# Mutating an antibody Fv against a BspA family surface protein

The target is a BspA family leucine-rich repeat surface protein from Mycoplasma capricolum, possibly a single domain of it.

Target sequence: MSNWNTSKVTNMSSMFYDAKLFNKNISKWDISHVTNISKMFWGASSFDQDLSKWNTTSVINFASFSDNQNKNFN

Starting Fv, with heavy (HC) and light (LC) chains each numbered sequentially: VH: EVQLQQSGAELVRAGSSVKMSCKASGYTSTFAFMNWVKQRPGQGLEWIGYIHPGSGRAKYNEKFKGKTTLTVDKSSSTAYMQLRSLTSEDSAVYFCARLDLGRGLFALEYWGQGTTLTVSS VL: DIQMTQTTSSLSASLGDRVTISCRASQDIGRELNWYQQKPDGTVKLLIYYASNLHSGVPSRFSGSGSGTDYSLTISNLEQEDIATYFCQQVYNNVFTFGGGTKLEIK

Modelled complex:
């Protein structure tokens, strides 16, 4: 959920894997300690939120982060 | 739209070093990775590595470790690539290309115009 | 490291032809494959992402297909402006590797 406290989370791998209906606004999540976002949005075909302001400075693994089904294609 | 402007052509002596730049302008994401690509005359594209503009953390193609150093200046939205111990094998066009995971595709969607490096003996 | 092979380095075809350019990965890459066009002036542009999706502004005569280790780019109704070199790229596993390229010429 958008109001979750994520400040202590280090691993978000596969969190929304195949979550076909998920499209909550999580742009305000604190990602600053997350090291692994692999597969996080793979198969999340409805997800279309702007993540451009995420603090990803700790991210090491972003393999298969998205299969591009969840991107805005303007 | 994101635009990538690369520094001008370089003619340098063998054994020296060179540093070239890639400045991003327009809308840009902090969830992005600046990639660098080498193309020798008449040859294909070789992926050199990428750098995270926020952290300065870089990942290199093993072939280019020891040859290249990737850096960023966050305040000017400029990425840099330094090549050391230049030889004729380093004569090439070097592209920067941006992977933007915040809004963009899992693909190199934006490309600079390329910087031509010529290494002379 | 994943190796990307385009066994055909050069291809000649006539205007209006249907051409297919092949790309093989050394392992299953789960359709995490993109195609790029490099025009003779050196300009590089994204054509296809995730094996088969057209990037914005790419003509519909371009299409991509494949899965696992075998991928292809097809150009139907070849036009003069399609003279270019075509590169596949895998984006699996944080390491991004290009194929050797296929140069397309009009005879």
């Amino acid at each position: 959920m958008s109001n979750w406290n994520t400040s202590k989370v280090t691993n978000m791998s596969s969190m929304f894997y195949d979550a076909k209906l998920f499209n909550k606004n999580i742009s305000k999540w604190d990602i600053s300690h997350v090291t692994n976002i692999s597969k996080m949005f793979w198969g999340a075909s409805s997800f279309d939120q702007d993540l451009s302001k995420w603090n990803t400075t700790s991210v090491i693994n972003f393999a298969s982060f998205s299969d591009n089904q969840n991107k805005n294609f303007n | 739209e994101v635009q990538l402007q690369q520094s001008g052509a370089e003619l340098v002596r063998a054994g020296s070093s060179v540093k070239m730049s890639c400045k991003a302008s327009g809308y840009t994401s902090t969830f992005a990775f600046m990639n660098w690509v080498k193309q020798r005359p008449g040859q294909g594209l070789e992926w050199i590595g990428y750098i995270h503009p926020g952290s300065g953390r870089a990942k290199y193609n093993e072939k280019f470790k020891g040859k290249t150093t990737l850096t960023v200046d966050k305040s000017s939205s400029t990425a840099y690539m330094q090549l050391r111990s230049l030889t004729s094998e380093d004569s090439a066009v070097y592209f920067c290309a941006r992977l933007d995971l915040g809004r963009g595709l899992f693909a190199l969607e934006y490309w600079g115009q390329g910087t031509t490096l010529t290494v002379s003996s | 490291d994943i190796q990307m092979t385009q066994t055909t380095s050069s291809l000649s075809a006539s205007l209006g032809d249907r051409v297919t350019i092949s790309c093989r990965a050394s392992q299953d890459i789960g359709r995490e494959l993109n195609w790029y066009q490099q025009k003779p002036d050196g300009t590089v542009k994204l054509l296809i992402y995730y094996a088969s999706n057209l990037h914005s502004g790419v003509p519909s005569r371009f299409s991509g297909s494949g899965s696992g280790t075998d991928y292809s780019l097809t150009i139907s109704n070849l036009e003069q402006e399609d003279i270019a070199t075509y590169f596949c790229q895998q984006v699996y596993n944080n390491v991004f590797t290009f194929g050797g390229g296929t140069k397309l010429e009009i005879k």

Every structure and binding outcome here is predicted by computation rather than measured.

## CDR-H2 and the surrounding loops

Q: Should HC Ser55Thr with HC Arg57Lys go into affinity maturation? Ser55 rests against target Thr57, and Arg57 hydrogen-bonds to the backbone of target Thr57 and Val59.

A: No; predicted binding falls far below that of the template, the best design so far. The variant has no reliable pose. Lysine may be unable to reproduce arginine's hydrogen bonds, though the branched threonine could also be responsible.

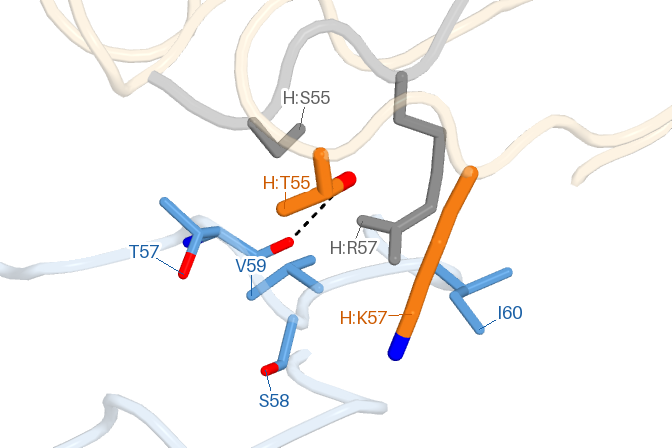
HC Ser55Thr and Arg57Lys near target Thr57 and Val59, with old side chains gray, new ones orange and target residues blue. Only one of the repeated predictions is pictured each time, with dashes for its possible hydrogen bonds; a bond that most other predictions lack is treated as absent in the text.

Q: How does HC Arg57Trp with HC Leu105Asn fare against the template? Arg57 bonds to the target backbone, while Leu105 lies against target Lys71.

A: It is predicted to fare far worse, and its placement is uncertain. Rigid tryptophan probably cannot reach the backbone as arginine does, and asparagine offers less nonpolar surface than leucine.

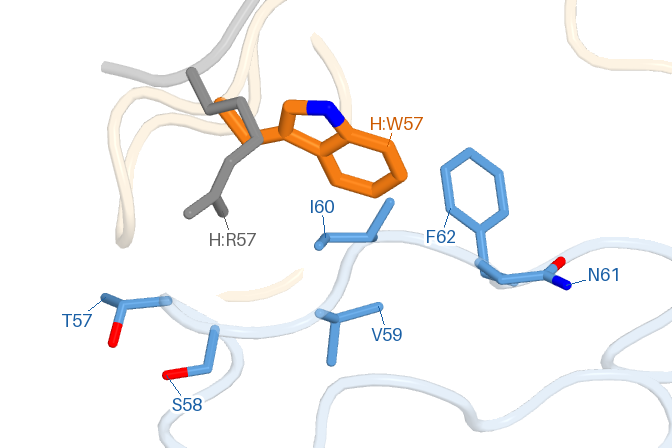
HC Arg57Trp, overlaid on the template's pose, beside target Thr57 through Phe62.

Q: Would HC Phe31Ile with HC Arg103Leu be expected to hurt binding? Phe31 nestles among target Ile37, Trp54, Thr56 and Phe65; Arg103 touches target Ser52 and forms a salt bridge with target Asp50.

A: Yes, it is predicted to hurt badly. No dependable complex emerges. Isoleucine may underfill the ring's largely hydrophobic site, and leucine cannot form a salt bridge.

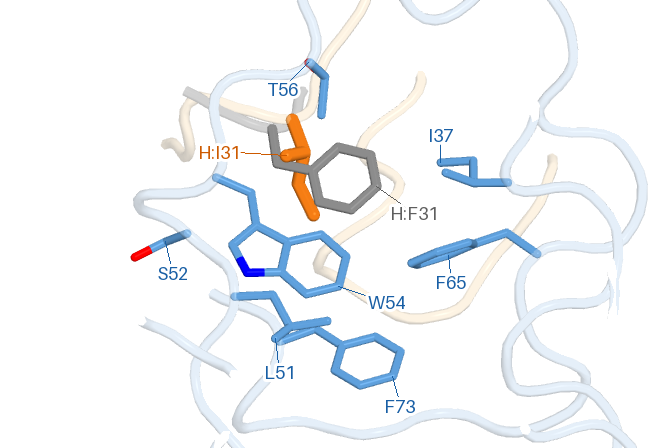
HC Phe31Ile among target Ile37, Trp54, Thr56 and Phe65.

Q: Is modelled binding stronger or weaker with HC Ser55Asn and LC Glu32Gly? Ser55 meets target Thr57, while Glu32 leans on target Trp42 and hydrogen-bonds to target Ser64.

A: Much weaker, by prediction, with no settled pose. Glycine removes the side chain that made the LC contacts and may loosen its loop, although the asparagine could contribute too.

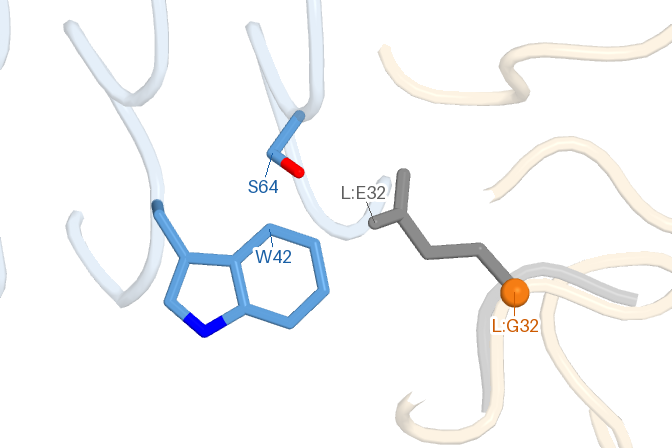
LC Glu32Gly, overlaid on the template's pose, near target Trp42 and Ser64.

## Around target Phe62 and the light chain contacts

Q: Is LC Tyr50Arg with LC Asn94Asp predicted to bring stronger binding than the template's? Tyr50 contacts target Trp42 and Asp67. Asn94 touches target Phe62 and hydrogen-bonds to the backbone of target Ile60 and Ala63.

A: No, modelled binding weakens sharply, leaving no trustworthy contacts to inspect. Aspartate lacks asparagine's side-chain hydrogen-bond donor, which may matter beside backbone carbonyls. Losing the tyrosine ring could add to the cost.

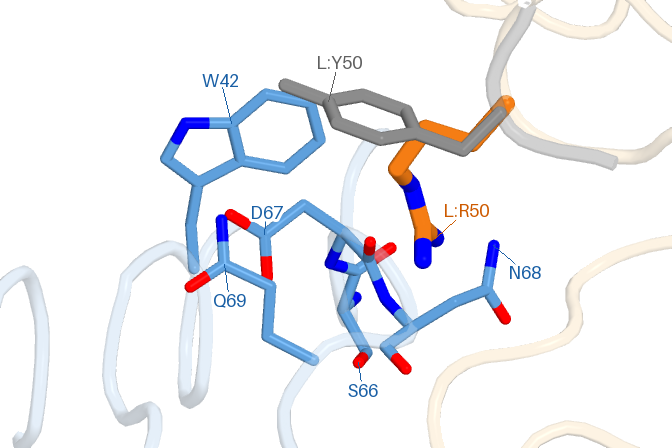
LC Tyr50Arg, overlaid on the template's pose, near target Trp42 and Asp67.

Q: Should HC Leu101Pro with HC Gly102Asp be taken forward? Leu101 contacts target Phe62 and Phe65, and its backbone bonds to target Lys71. Gly102 pairs backbone to backbone with target Leu51.

A: No; the pair is predicted to undermine binding severely, and the Fv cannot be placed reliably. Proline removes a backbone NH and aspartate restricts a flexible position, so either may distort CDR-H3.

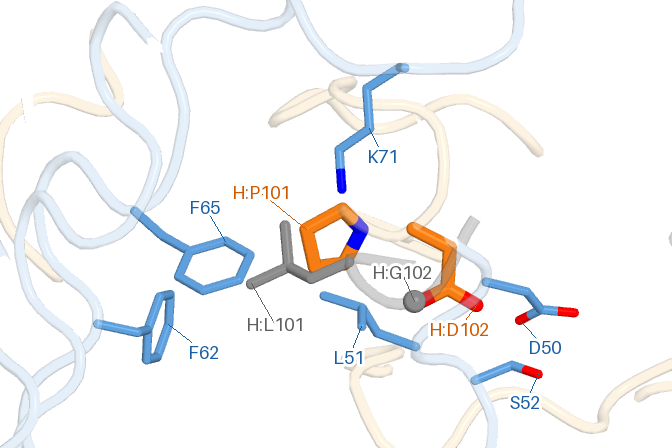
HC Leu101Pro and Gly102Asp, overlaid on the template's pose, near target Leu51, Phe62, Phe65 and Lys71.

Q: How does HC Phe31Tyr with LC Asn94Asp compare with the template? Phe31 occupies the site around target Trp54, and Asn94 bonds to the backbone flanking target Phe62.

A: It fares far worse in the prediction, without a convincing pose. Tyrosine's hydroxyl may be costly to bury. Asn94Asp now appears in two poor variants, which casts suspicion on it without isolating it.

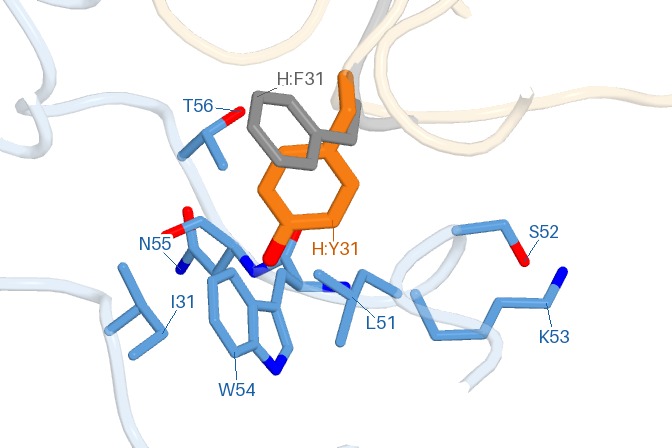
HC Phe31Tyr, overlaid on the template's pose, near target Leu51, Trp54 and Thr56.

Q: Would LC Tyr49Asn with LC Asn94Tyr be predicted to hurt how the Fv sticks? Framework residue Tyr49 lies against target Asn68 and Phe73, while Asn94 holds the backbone of target Ile60 and Ala63.

A: Yes, a large loss is expected, and the binding mode is unresolved. Tyrosine may be too bulky for the hydrogen-bonding position at LC 94, while asparagine at LC 49 gives up nonpolar surface.

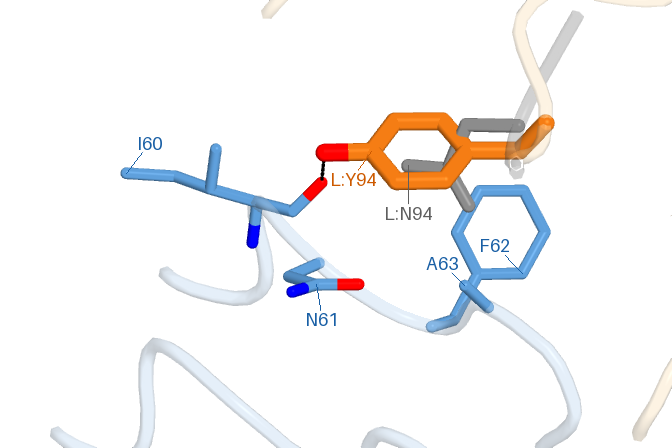
LC Asn94Tyr beside target Ile60 through Ala63.

Q: Which word fits computed binding with HC Arg57Leu and LC Tyr92Phe: stronger or weaker? Arg57 bonds to the backbone of target Thr57 and Val59; Tyr92 only grazes target Ser64.

A: Weaker, by a wide predicted margin, with no credible pose. Lysine, tryptophan and leucine at HC 57 all accompany large losses, suggesting that arginine's reach and guanidinium group matter, though each comes with another mutation.

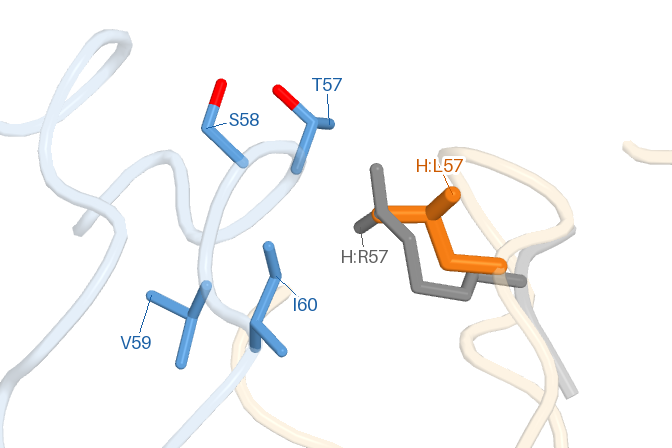
HC Arg57Leu beside target Thr57 through Ile60.

## CDR-H3 and the contacts at target Thr57 and Asn68

Q: Does HC Tyr27His with HC Gly104Asn strengthen modelled binding? Tyr27 hydrogen-bonds to target Ser52, and Gly104 just brushes target Lys71.

A: No, predicted binding weakens. His27 makes no lasting contact, while Asn104 bonds to the backbone of target Asn70 and touches target Lys71 and Phe73. Despite some gains elsewhere, HC Gly102 loses its bond to target Leu51, and HC Arg103 its salt bridge. The new contacts may come at the price of shifting CDR-H3.

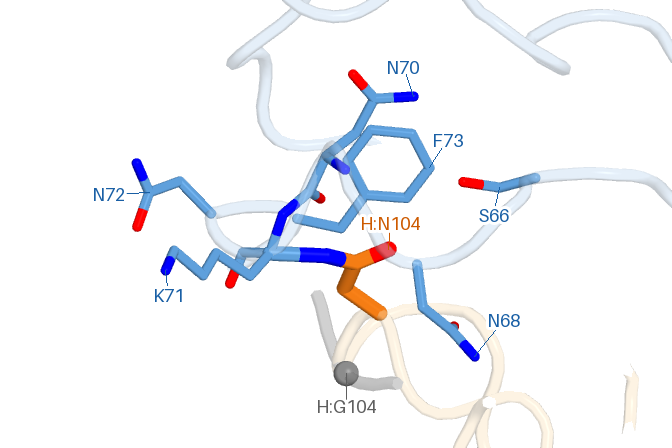
HC Gly104Asn near target Asn70, Lys71 and Phe73.

Q: Should HC Gly54Ile with LC Tyr49Val go into affinity maturation? Gly54 scarcely reaches target Thr57, and Tyr49 contacts target Asn68 and Phe73.

A: Yes; the pair is predicted to boost binding, and this variant becomes the template. Ile54 rests on target Thr57, while Val49 retains tyrosine's partners. HC Leu105 also gains contact with target Asn68, and LC Asn53 with target Phe73. Isoleucine plausibly fills vacant space and valine may let its neighbours approach, but their contributions cannot be separated.

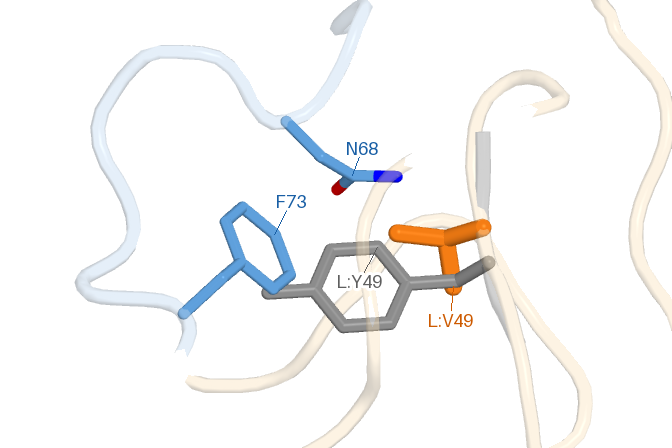
LC Tyr49Val beside target Asn68 and Phe73.

Q: How does HC Ile54Thr with HC Gly102Tyr fare against this template? Ile54 covers target Thr57, and Gly102 bonds to the backbone of target Leu51.

A: Far worse, as modelled. Thr54 hardly meets target Thr57, and Tyr102 presses on target Leu51 and Ser52 without the backbone bond. HC Thr30 loses its bonds to target Ser52, and HC Leu99 leaves target Phe62. The added ring may wedge the surfaces apart.

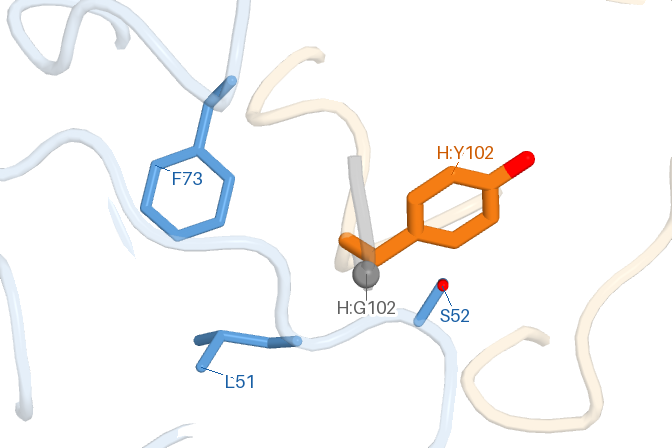
HC Gly102Tyr near target Leu51, Ser52 and Phe73.

Q: Would HC Phe106Met with LC Tyr50His be expected to hurt binding? Phe106 touches target Phe62 and bonds through its backbone to target Asn68; Tyr50 lies against target Trp42 and Asp67.

A: No, it is actually predicted to help, and both mutations join the template. Both new residues keep those contacts, and His50 adds a hydrogen bond to the backbone of target Asp67. HC Arg103 takes over target Phe73 from HC Leu105 and LC Val49, and Leu105 also leaves target Asn68. The added bond or methionine's flexibility could explain the gain.

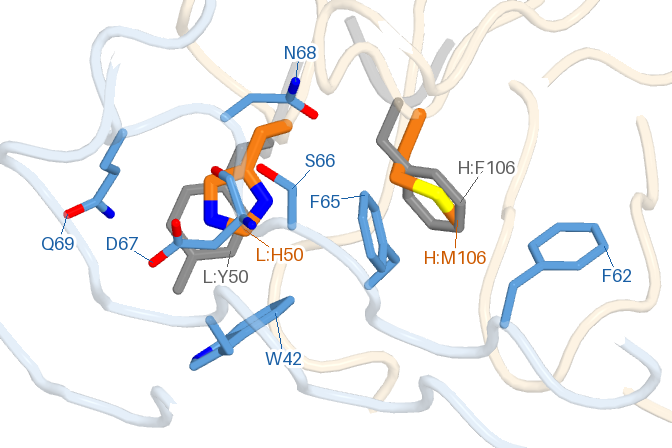
HC Phe106Met and LC Tyr50His near target Trp42, Phe62, Asp67 and Asn68.

Q: Is modelled binding stronger or weaker with HC Gly104Pro and LC Asn93Tyr? Gly104 skims target Ser66, Asn68 and Phe73, and Asn93 only brushes target Ala63.

A: Much weaker, by prediction. Pro104 contacts target Phe47, Phe65, Ser66 and Asn70, while Tyr93 finds no stable partner. The LC gains hydrogen bonds to target Trp42 and Ser64, but loses packing against that tryptophan and the bond from LC Asn94 to target Ile60. Both replacements of Gly104 add local contacts while others vanish, suggesting that glycine helps the loops sit together.

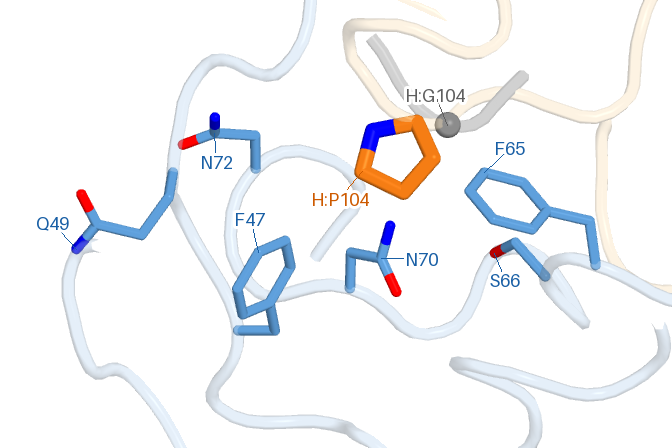
HC Gly104Pro near target Phe47, Phe65, Ser66 and Asn70.

## Side chains facing target Phe62 and Asn68

Q: Is HC Leu99Val with LC Val49Leu predicted to bring stronger binding? Leu99 touches target Phe62, and Val49 touches target Asn68.

A: No, computed binding weakens. Val99 has no persistent contact, and Leu49 merely grazes target Gln69. LC Phe96 also loses target Phe62, although HC Arg57 and Arg103 gain bonds to the target backbone. Valine is probably too short to reach the phenylalanine from HC 99.

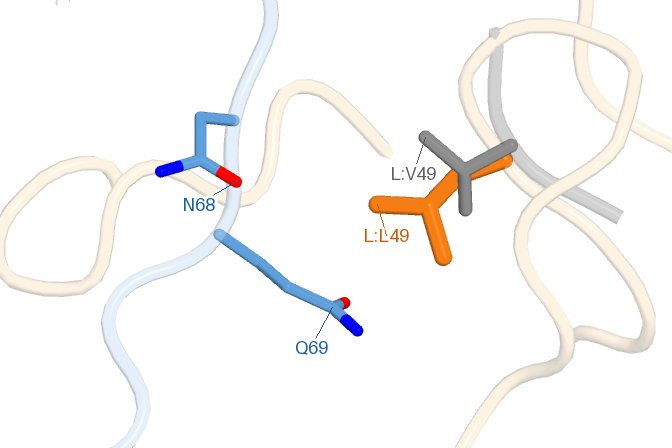
LC Val49Leu near target Asn68 and Gln69.

Q: Should HC Phe33His with LC Gly30Lys be taken forward? Phe33 sits against target Phe62, and Gly30 lies at the fringe of target Trp42.

A: No; predicted binding drops steeply. His33 still meets target Phe62, Lys30 rests on target Trp42, and HC Arg103 loses target Phe73. These contacts do not explain so large a drop, though placing polar groups beside aromatic rings may carry a desolvation cost.

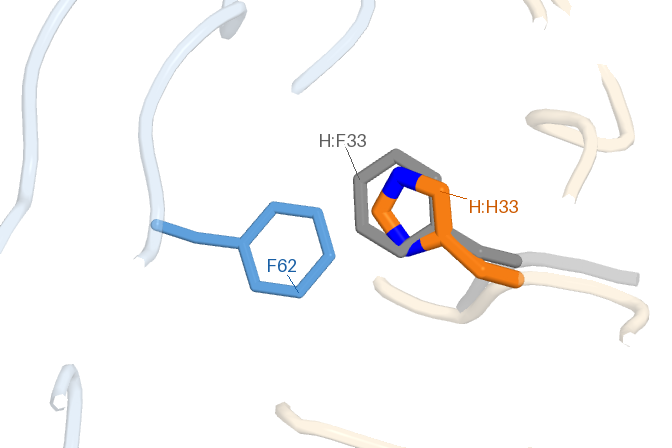
HC Phe33His beside target Phe62.

Q: How does HC Met106Phe with LC Val49Tyr, restoring two starting residues, compare with the template? Met106 contacts target Phe62 and bonds through its backbone to target Asn68, which Val49 also touches.

A: It is predicted to fare worse. The restored residues keep these contacts, but HC Arg103 loses target Phe73. Smaller side chains may fit better at one or both positions, though the contacts offer little explanation.

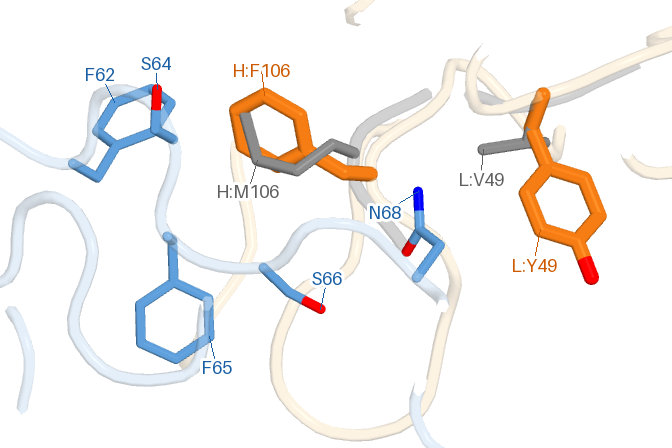
HC Met106Phe and LC Val49Tyr near target Phe62 and Asn68.

## What the target wants from a binder

The best design carries HC Gly54Ile, HC Phe106Met, LC Tyr49Val and LC Tyr50His. It is predicted to bind far better than the starting Fv, with moderate confidence in its modelled interface.

Its sequence: VH: EVQLQQSGAELVRAGSSVKMSCKASGYTSTFAFMNWVKQRPGQGLEWIGYIHPISGRAKYNEKFKGKTTLTVDKSSSTAYMQLRSLTSEDSAVYFCARLDLGRGLMALEYWGQGTTLTVSS VL: DIQMTQTTSSLSASLGDRVTISCRASQDIGRELNWYQQKPDGTVKLLIVHASNLHSGVPSRFSGSGSGTDYSLTISNLEQEDIATYFCQQVYNNVFTFGGGTKLEIK

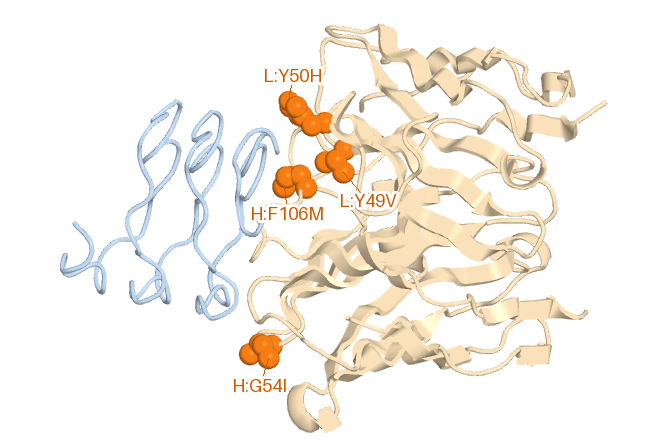
The whole final complex, with the target pale blue, the binder pale orange and side chains that differ from the start as orange spheres.

The predictions favor hydrophobic and aromatic side chains around target Phe62, supplied by HC Phe33, Tyr50, Leu99, Leu101 and Met106 and by LC Phe96, with HC Phe31 filling the site by target Trp54. Around this core they favor hydrogen bonds from HC Tyr27, Ser29, Thr30 and His52 and from LC Glu32, His50 and Asn94, many directed at the target backbone. They also favor isoleucine at HC 54, compact valine at LC 49 and arginine at HC 57 and 103, although these arginines end up resting on target Ile60 and Phe73 in place of their original polar contacts.

Because mutations come in pairs, advice on any single position is an inference. On that basis, the predictions disfavor replacing the glycines at HC 102 and 104, shortening HC Leu99, making the aromatic core more polar, or putting charge or bulk at LC 94.